The target was biotin--[biotin carboxyl-carrier protein] ligase from Propionibacteriaceae.

Target sequence: MPANVPPDPERLAEVLLAPPIGWSSVQVLPEIGSTNTELVARAAAGAAHGSVLITDNQTAGRGRLDRTWTTPPGVAVACSVLLRPPAELPVASWPWLSPLLGLAVSRGVRRFSGLEVLLKWPNDVLIGDRKLSGLLAVRVQTPEGPVAVLGFGINVTAAAEELPVPTATSLLLEGAPTDATELLVAVLTELAELWRIWLSDTEQVAAAYRVECGTLGRRVRVVLGPGREVVGRAVGIDAHGSLQVEGPGGTKAYPAGDVIHLRALE

Starting minibinder sequence: MKLREEIKKLVEENKGKDDKMMNWLEYILDVADEDFSDEEFKKFIKFLRLEMQMYFSEEEVEKFIEEIKKLFGY

Co-folded model of the target and the binder:
Amino acid sequence: MPANVPPDPERLAEVLLAPPIGWSSVQVLPEIGSTNTELVARAAAGAAHGSVLITDNQTAGRGRLDRTWTTPPGVAVACSVLLRPPAELPVASWPWLSPLLGLAVSRGVRRFSGLEVLLKWPNDVLIGDRKLSGLLAVRVQTPEGPVAVLGFGINVTAAAEELPVPTATSLLLEGAPTDATELLVAVLTELAELWRIWLSDTEQVAAAYRVECGTLGRRVRVVLGPGREVVGRAVGIDAHGSLQVEGPGGTKAYPAGDVIHLRALE
Amino acid sequence: MKLREEIKKLVEENKGKDDKMMNWLEYILDVADEDFSDEEFKKFIKFLRLEMQMYFSEEEVEKFIEEIKKLFGY
Repeated sequence: MPANVPPDPERLAEVLLAPPIGWSSVQVLPEIGSTNTELVARAAAGAAHGSVLITDNQTAGRGRLDRTWTTPPGVAVACSVLLRPPAELPVASWPWLSPLLGLAVSRGVRRFSGLEVLLKWPNDVLIGDRKLSGLLAVRVQTPEGPVAVLGFGINVTAAAEELPVPTATSLLLEGAPTDATELLVAVLTELAELWRIWLSDTEQVAAAYRVECGTLGRRVRVVLGPGREVVGRAVGIDAHGSLQVEGPGGTKAYPAGDVIHLRALE
Repeated sequence: MKLREEIKKLVEENKGKDDKMMNWLEYILDVADEDFSDEEFKKFIKFLRLEMQMYFSEEEVEKFIEEIKKLFGY
């Protein structure tokens, strides 16, 4: 099966470090365990805001709850970004950083590929019902205050047998362009803009997420644990980023949970 | 049974006062199992810590985690 053309560090630096995008550094590594894990360690050691770390070969990729995200070398890209929010921003703004990452990935992929891309609350980017990208936001406490590491993985050239589950997909499988360098340029350009918007008005990010979230308006199953689930209609995202689900007993807000989009007869 | 009643009391104490904390307490009512194995409980605590850090300060999360541990008998 064909592998990616590896991300081009010179092209990425040329575009992403330049104003108005202005990331502070971009590093492409040929192999690493996890870009998030490495950048968390660097954040604790004082790494600057706007540090970007990229690989097309994650050997120990992580999702929420230490779930693994693994593909063969060279068929997906992983990227982590270090953000240092100003101290005056309240903790209440932080729940919108993961939605901000989701918006960046979905908008970047849409611009790059022309595909219909959906956000699934809380951490997935889909094409149809198929997962293209997973997202992970981590808060890192440092002596200078808390910082965020925002990580995403995107399946680029992975074939169906190279994906971890049958419900995953790749850009190649969807018939899209597979230039990993230009994909990352598109995503990281969107992230830089959304970051600036978030700094000035967190509600604009929240509003954009509510418009672009493909979970809203659907019947959903929220999986809470083994044998425990809630079925209802996703009707909103509250001020804290929780999914509002309307059921027979009324509307309840869920701050966490795995979501499955249902059809009317399920 | 006693665990669920104690968490329900905490939900009522936070209702209308701290809706963010109420959402998390109600989440725990939905997911908590007095019969968690030690391994399941450890994963649950790790999940809570990871997810709540985006909503609350580090101090608030650790205080909450300690209260949850006490309720489960740890």

All structures and binding outcomes described here were predicted by computation, and none was measured.

The first step put glutamate in place of binder Phe47 and isoleucine in place of Met54, and with both edits the target was predicted to be held more tightly. Glu47 kept the contact with target Leu65 but not with Ala256, while binder Glu51 gained both and Leu50 reached Leu65. Ile54 stayed against target Trp94 and Arg139 and exchanged Leu97 for Ala137. The new packing may have outweighed contacts lost by binder Gln53 and Glu58, though neither edit could be credited alone. Both entered the parent sequence, the best design so far.

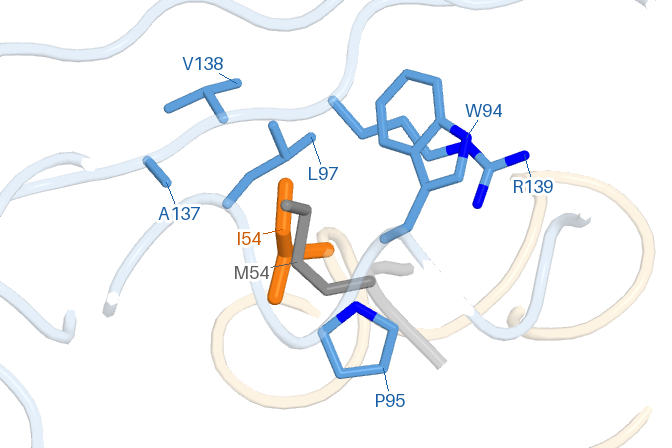
Isoleucine in place of Met54 near target Trp94, Leu97, Ala137 and Arg139, with the old side chain gray, the new one orange and target residues blue. Here and below, any dashes link polar atoms that lie close in one sampled model; the text follows the consensus of the predictions, so the two can differ.

Our model estimated that leucine in place of Val31 diminished binding. Both residues lay against target Leu224, and the leucine backbone added a hydrogen bond to target Arg228, so the contacts did not explain the loss. Valine was retained.

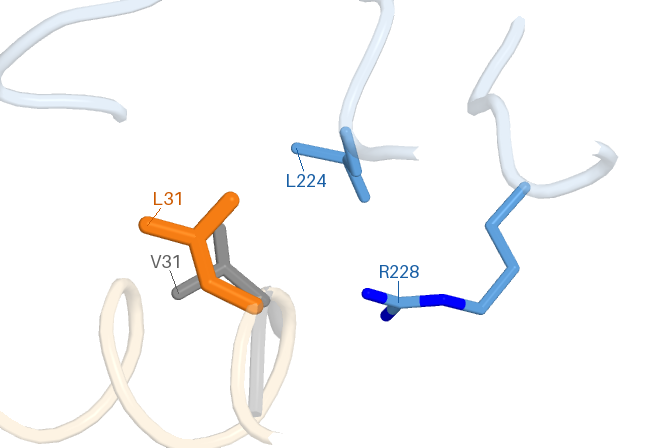
Leucine in place of Val31, beside target Leu224 and Arg228.

Lysine in place of Tyr55, according to the model, strengthened the interface. Like tyrosine, lysine rested on target Pro95 and hydrogen-bonded to the backbone of target Pro255, roles suited to its hydrocarbon stem and terminal amine. Its flexibility may have helped other residues settle, as binder Tyr27 gained contact with target Leu224, and binder Ile54 with target Val138. The edit was carried forward.

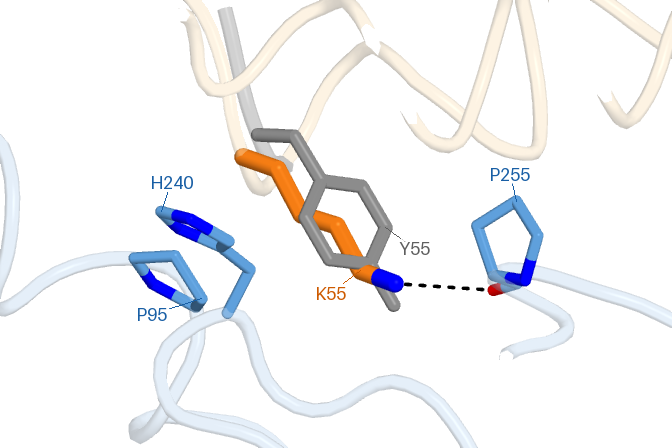
Lysine in place of Tyr55, with target Pro95, His240 and Pro255.

The variant with leucine in place of Phe56 showed a predicted gain in affinity. In this binder loop, phenylalanine had only grazed target Arg139, whereas the leucine backbone hydrogen-bonded to it and neighboring Ser57 reached target Val91. A better-seated loop may have offset contacts lost by binder Asn23, Tyr27 and Ala32. This variant became the parent sequence.

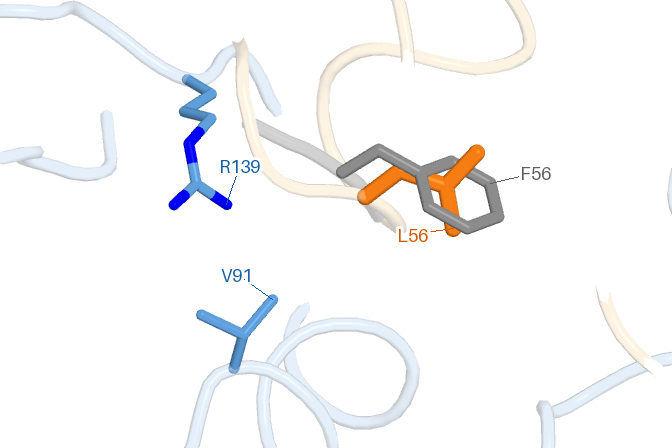
Leucine in place of Phe56, near target Val91 and Arg139.

The computed outcome of histidine in place of Val31 was a gain in binding. Histidine, on the binder's second helix, met target Leu224 as valine had. The benefit may have been indirect: binder Asp30 formed a backbone-to-backbone hydrogen bond with target Gly225, and binder Asn23 and Glu51 settled against target Pro255 and Arg64, respectively. The edit was kept.

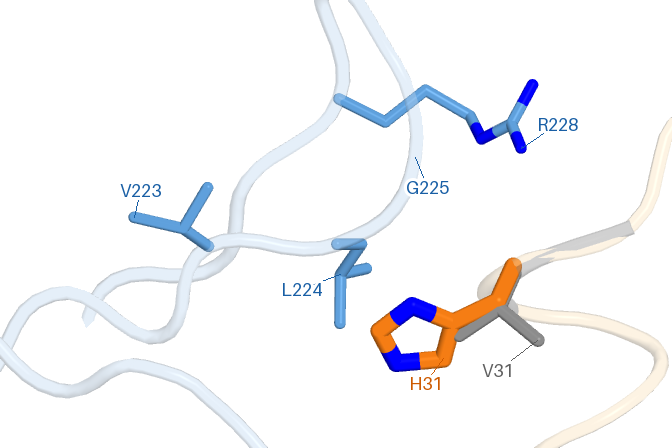
Histidine in place of Val31, with target Val223, Leu224, Gly225 and Arg228.

With lysine in place of Leu50, the target was expected to be held far more weakly. Leucine, on the third helix, had rested against target Leu65, but lysine found no lasting partner and the binder adopted a different pose. A charged group was probably ill suited to this nonpolar contact, and the edit was discarded.

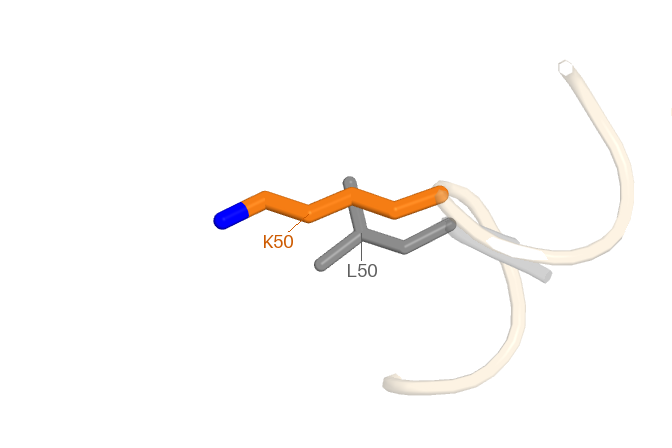
Lysine in place of Leu50, with the old binder overlaid on the new pose and no target residue near enough to be drawn.

Our model estimated that serine in place of Tyr27 sharply diminished binding. The tyrosine ring had extended from the second helix onto target Pro255 and Ala256, and without it the binder could not be placed with confidence. A small polar side chain presumably could not cover this nonpolar patch. The parent sequence kept Tyr27.

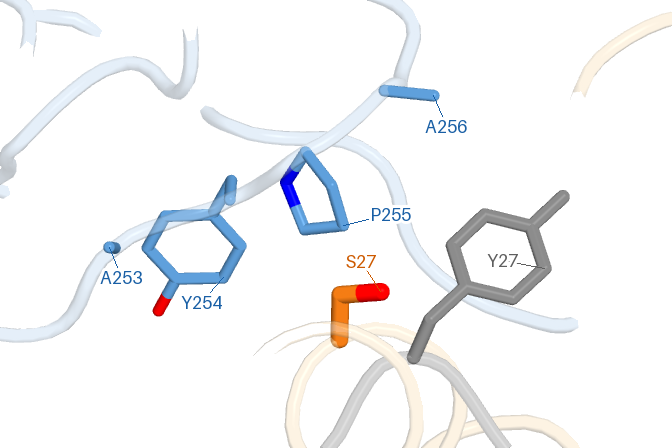
Serine in place of Tyr27, overlaid on the parent pose near target Ala253, Tyr254, Pro255 and Ala256.

The next step combined phenylalanine in place of Tyr27 with tyrosine in place of Leu56, and the model indicated a much weaker interface. Phe27 still covered target Pro255 and Ala256, and Tyr56 kept the backbone hydrogen bond to target Arg139. Elsewhere, binder Glu26 lost its salt bridge to target Lys252, and binder Gln53 lost a backbone hydrogen bond to Arg139 that the parent sequence had by then recovered. The loss could not be assigned to either edit, and neither was kept.

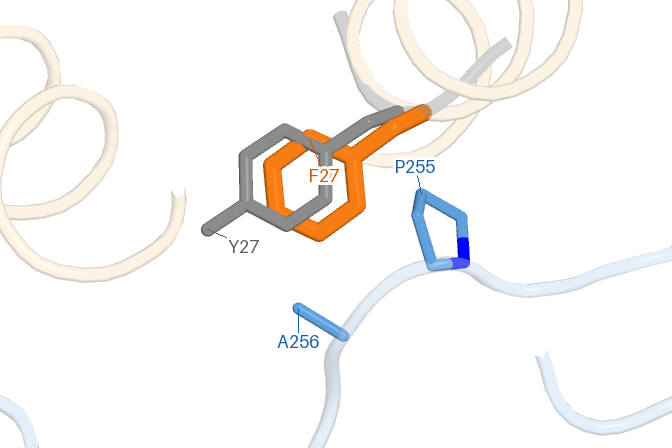
Phenylalanine in place of Tyr27, beside target Pro255 and Ala256.

The variant with glycine in place of Ile54 showed a large predicted loss of affinity. Isoleucine had fitted among target Trp94, Ala137, Val138 and Arg139, while the glycine variant had no reliable binding arrangement. Removing the side chain probably left this largely hydrophobic site empty and may also have loosened the third helix. Ile54 stayed.

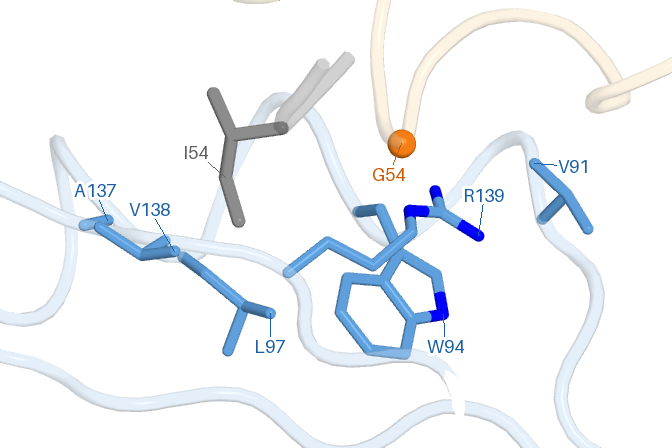
Glycine in place of Ile54, overlaid on the parent pose near target Trp94, Ala137, Val138 and Arg139.

The modelled outcome of aspartate in place of Glu51 was a loss of binding. Aspartate preserved the salt bridge to target Arg64 and the contact with Ala256, but no longer lay against Arg64 and Leu65. Although binder Gln53 gained contact with target Arg139, the edit was rejected. Glutamate's extra methylene therefore seemed to supply packing that charge alone could not replace.

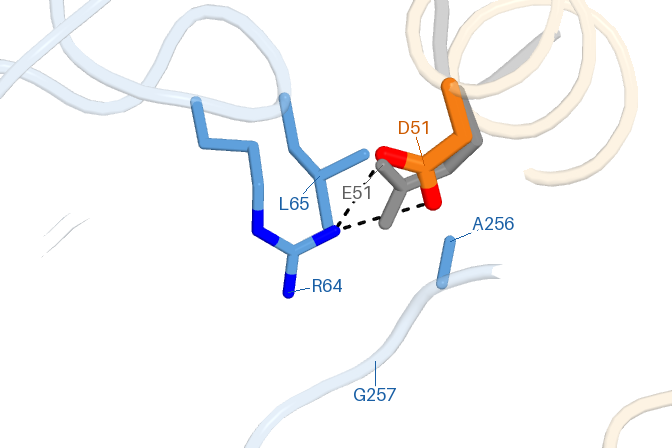
Aspartate in place of Glu51, with target Arg64, Leu65, Ala256 and Gly257.

With leucine in place of both Asp30 and Lys55, the target was predicted to be held more weakly. Leu30 kept target Leu224 and added Tyr254, but the salt bridge to Lys252 and the backbone hydrogen bonds with Gly225 and Arg228 disappeared. Leu55 stayed on target Pro95, yet its side chain could not hydrogen-bond to Pro255. Binder His31 gained a hydrogen bond to the Leu224 backbone, while binder Glu26 stopped packing against Lys252. The lost polar interactions probably outweighed the gains, though the edits were not tested separately. Both were dropped.

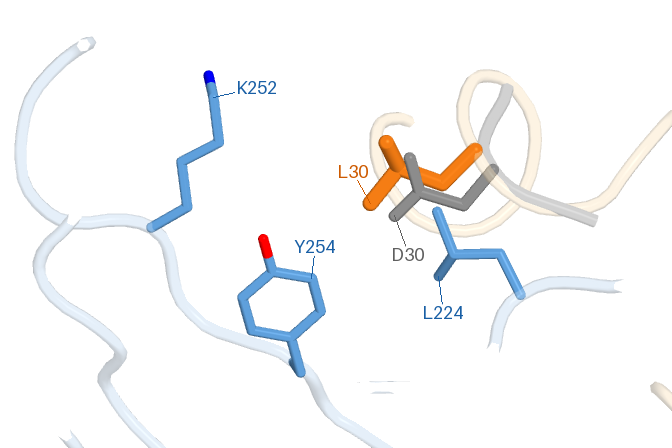
Leucine in place of Asp30, near target Leu224, Lys252 and Tyr254.

Our model estimated that phenylalanine in place of Gln53 greatly diminished binding. From the third helix, glutamine had hydrogen-bonded to the backbone of target Ala137 and Arg139 and leaned on Val138. A phenyl ring cannot form those bonds, which may explain why no dependable complex emerged. The parent sequence was unchanged.

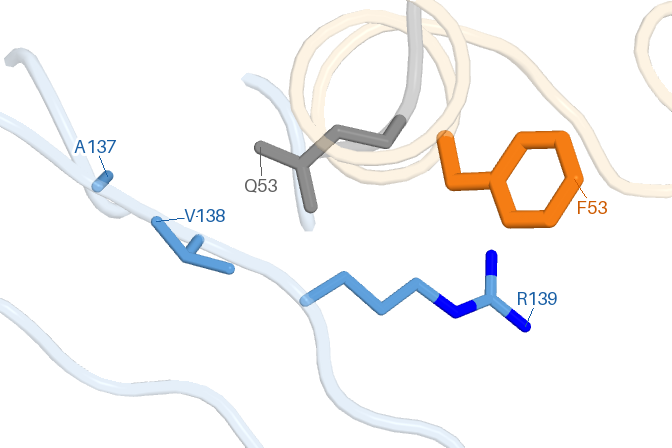
Phenylalanine in place of Gln53, with target Ala137, Val138 and Arg139.

Glycine in place of both Gln53 and Ile54, according to the model, severely weakened the interface. The edits removed the side chains that had engaged target Trp94 and the strand from Ala137 to Arg139, and the binder's position became uncertain. Because glycine at position 54 had already done this alone, the step revealed little about position 53. Neither edit was adopted.

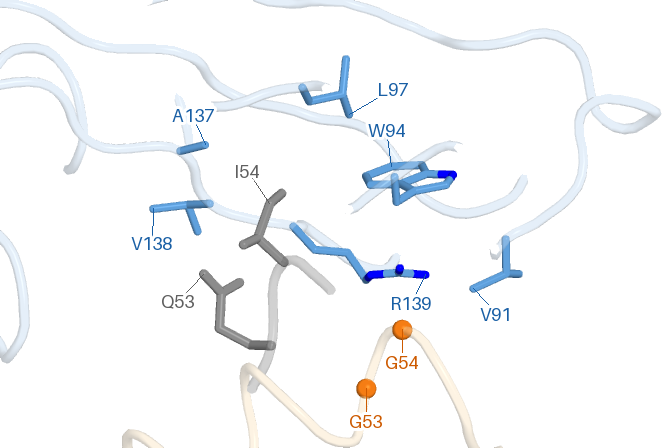
Glycine in place of Gln53 and Ile54, overlaid on the parent pose near target Trp94, Ala137, Val138 and Arg139.

The variant with methionine in place of Leu50 showed about the same predicted affinity as the parent sequence. Methionine maintained the contact with target Leu65 and reached Asp66, and binder Gln53 added packing against target Arg139, without clear benefit. Together with the lysine result, this suggested that nonpolar character mattered more here than exact shape. Leucine was retained.

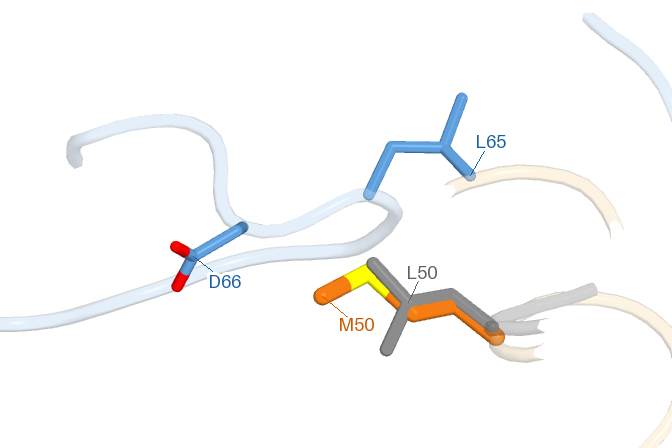
Methionine in place of Leu50, beside target Leu65 and Asp66.

The computed outcome of glutamine in place of both Glu26 and Leu56 was a loss of binding. Gln26 still touched target Lys252 but, being neutral, formed no salt bridge. Gln56 kept the backbone hydrogen bond to target Arg139, while binder Tyr27 lost contact with target Ala256. The missing charge pair was a plausible cause, although the loop edit may have contributed. Both edits were set aside.

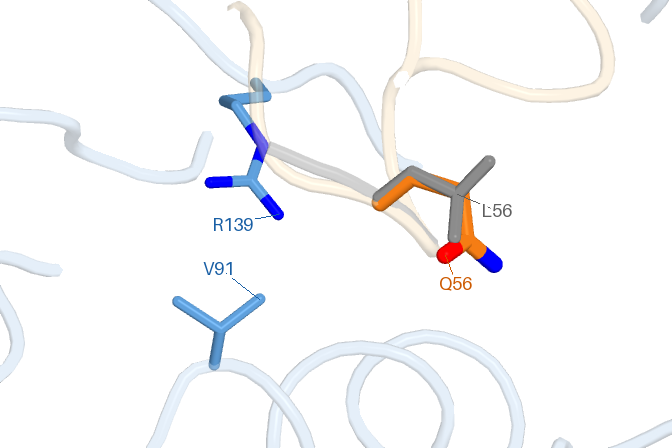
Glutamine in place of Leu56, near target Val91 and Arg139.

With aspartate in place of Gln53, the target was expected to be held far more weakly, and no trustworthy pose was found. Aspartate is shorter than glutamine and lacks its amide hydrogen-bond donor, so it probably could not reproduce the bonds to the backbone of target Ala137 and Arg139. Gln53 was kept.

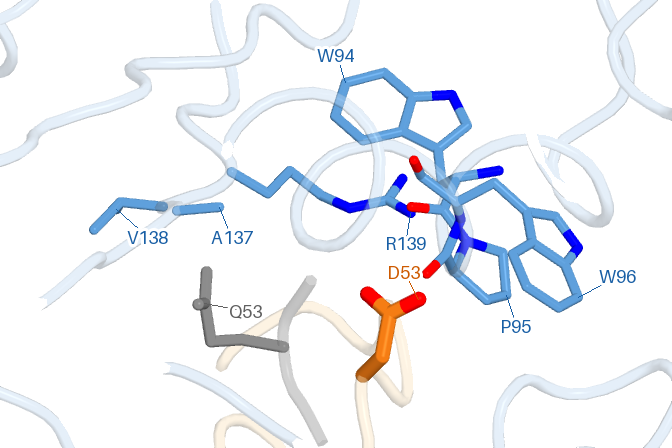
Aspartate in place of Gln53, overlaid on the parent pose near target Trp94, Ala137, Val138 and Arg139.

The best design overall came from the fifth step and carried His31, Glu47, Ile54, Lys55 and Leu56. It was predicted to bind far better than the starting design, with a confidently modelled interface.

Final minibinder sequence: MKLREEIKKLVEENKGKDDKMMNWLEYILDHADEDFSDEEFKKFIKELRLEMQIKLSEEEVEKFIEEIKKLFGY

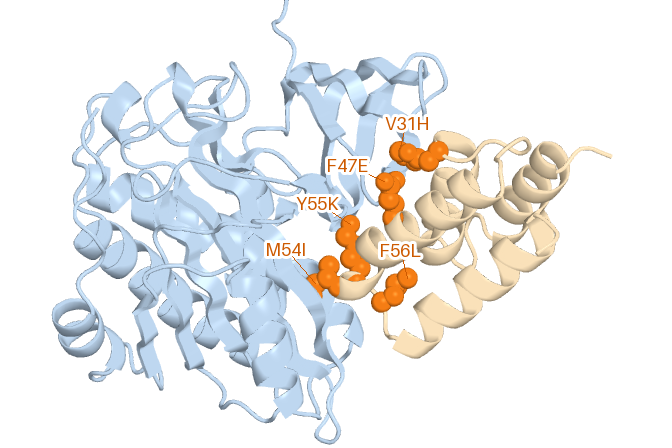
The whole final complex, with the target pale blue, the binder pale orange and side chains that differ from the start as orange spheres.

The predictions favored a binder that gripped this target mainly through its second and third helices. On the third, they favored glutamine at position 53 to hydrogen-bond to the target strand, and a substantial hydrophobic side chain such as isoleucine at 54, against target Trp94. They also favored leucine or methionine at 50 against target Leu65, glutamate at 51 to pair with and lie along target Arg64, and lysine at 55 to span target Pro95 and the Pro255 backbone. Leucine was preferred to phenylalanine at loop position 56.

On the second helix, the predictions favored tyrosine at 27 over target Pro255 and Ala256, and histidine rather than valine or leucine at 31, beside target Leu224. Acidic residues at 26 and 30, facing target Lys252, also appeared useful, although that evidence came only from paired edits, as did the evidence for Glu47. The edits to avoid, given their large predicted losses, were lysine at 50, serine at 27, glycine at 54, phenylalanine or aspartate at 53, and phenylalanine at 27 combined with tyrosine at 56.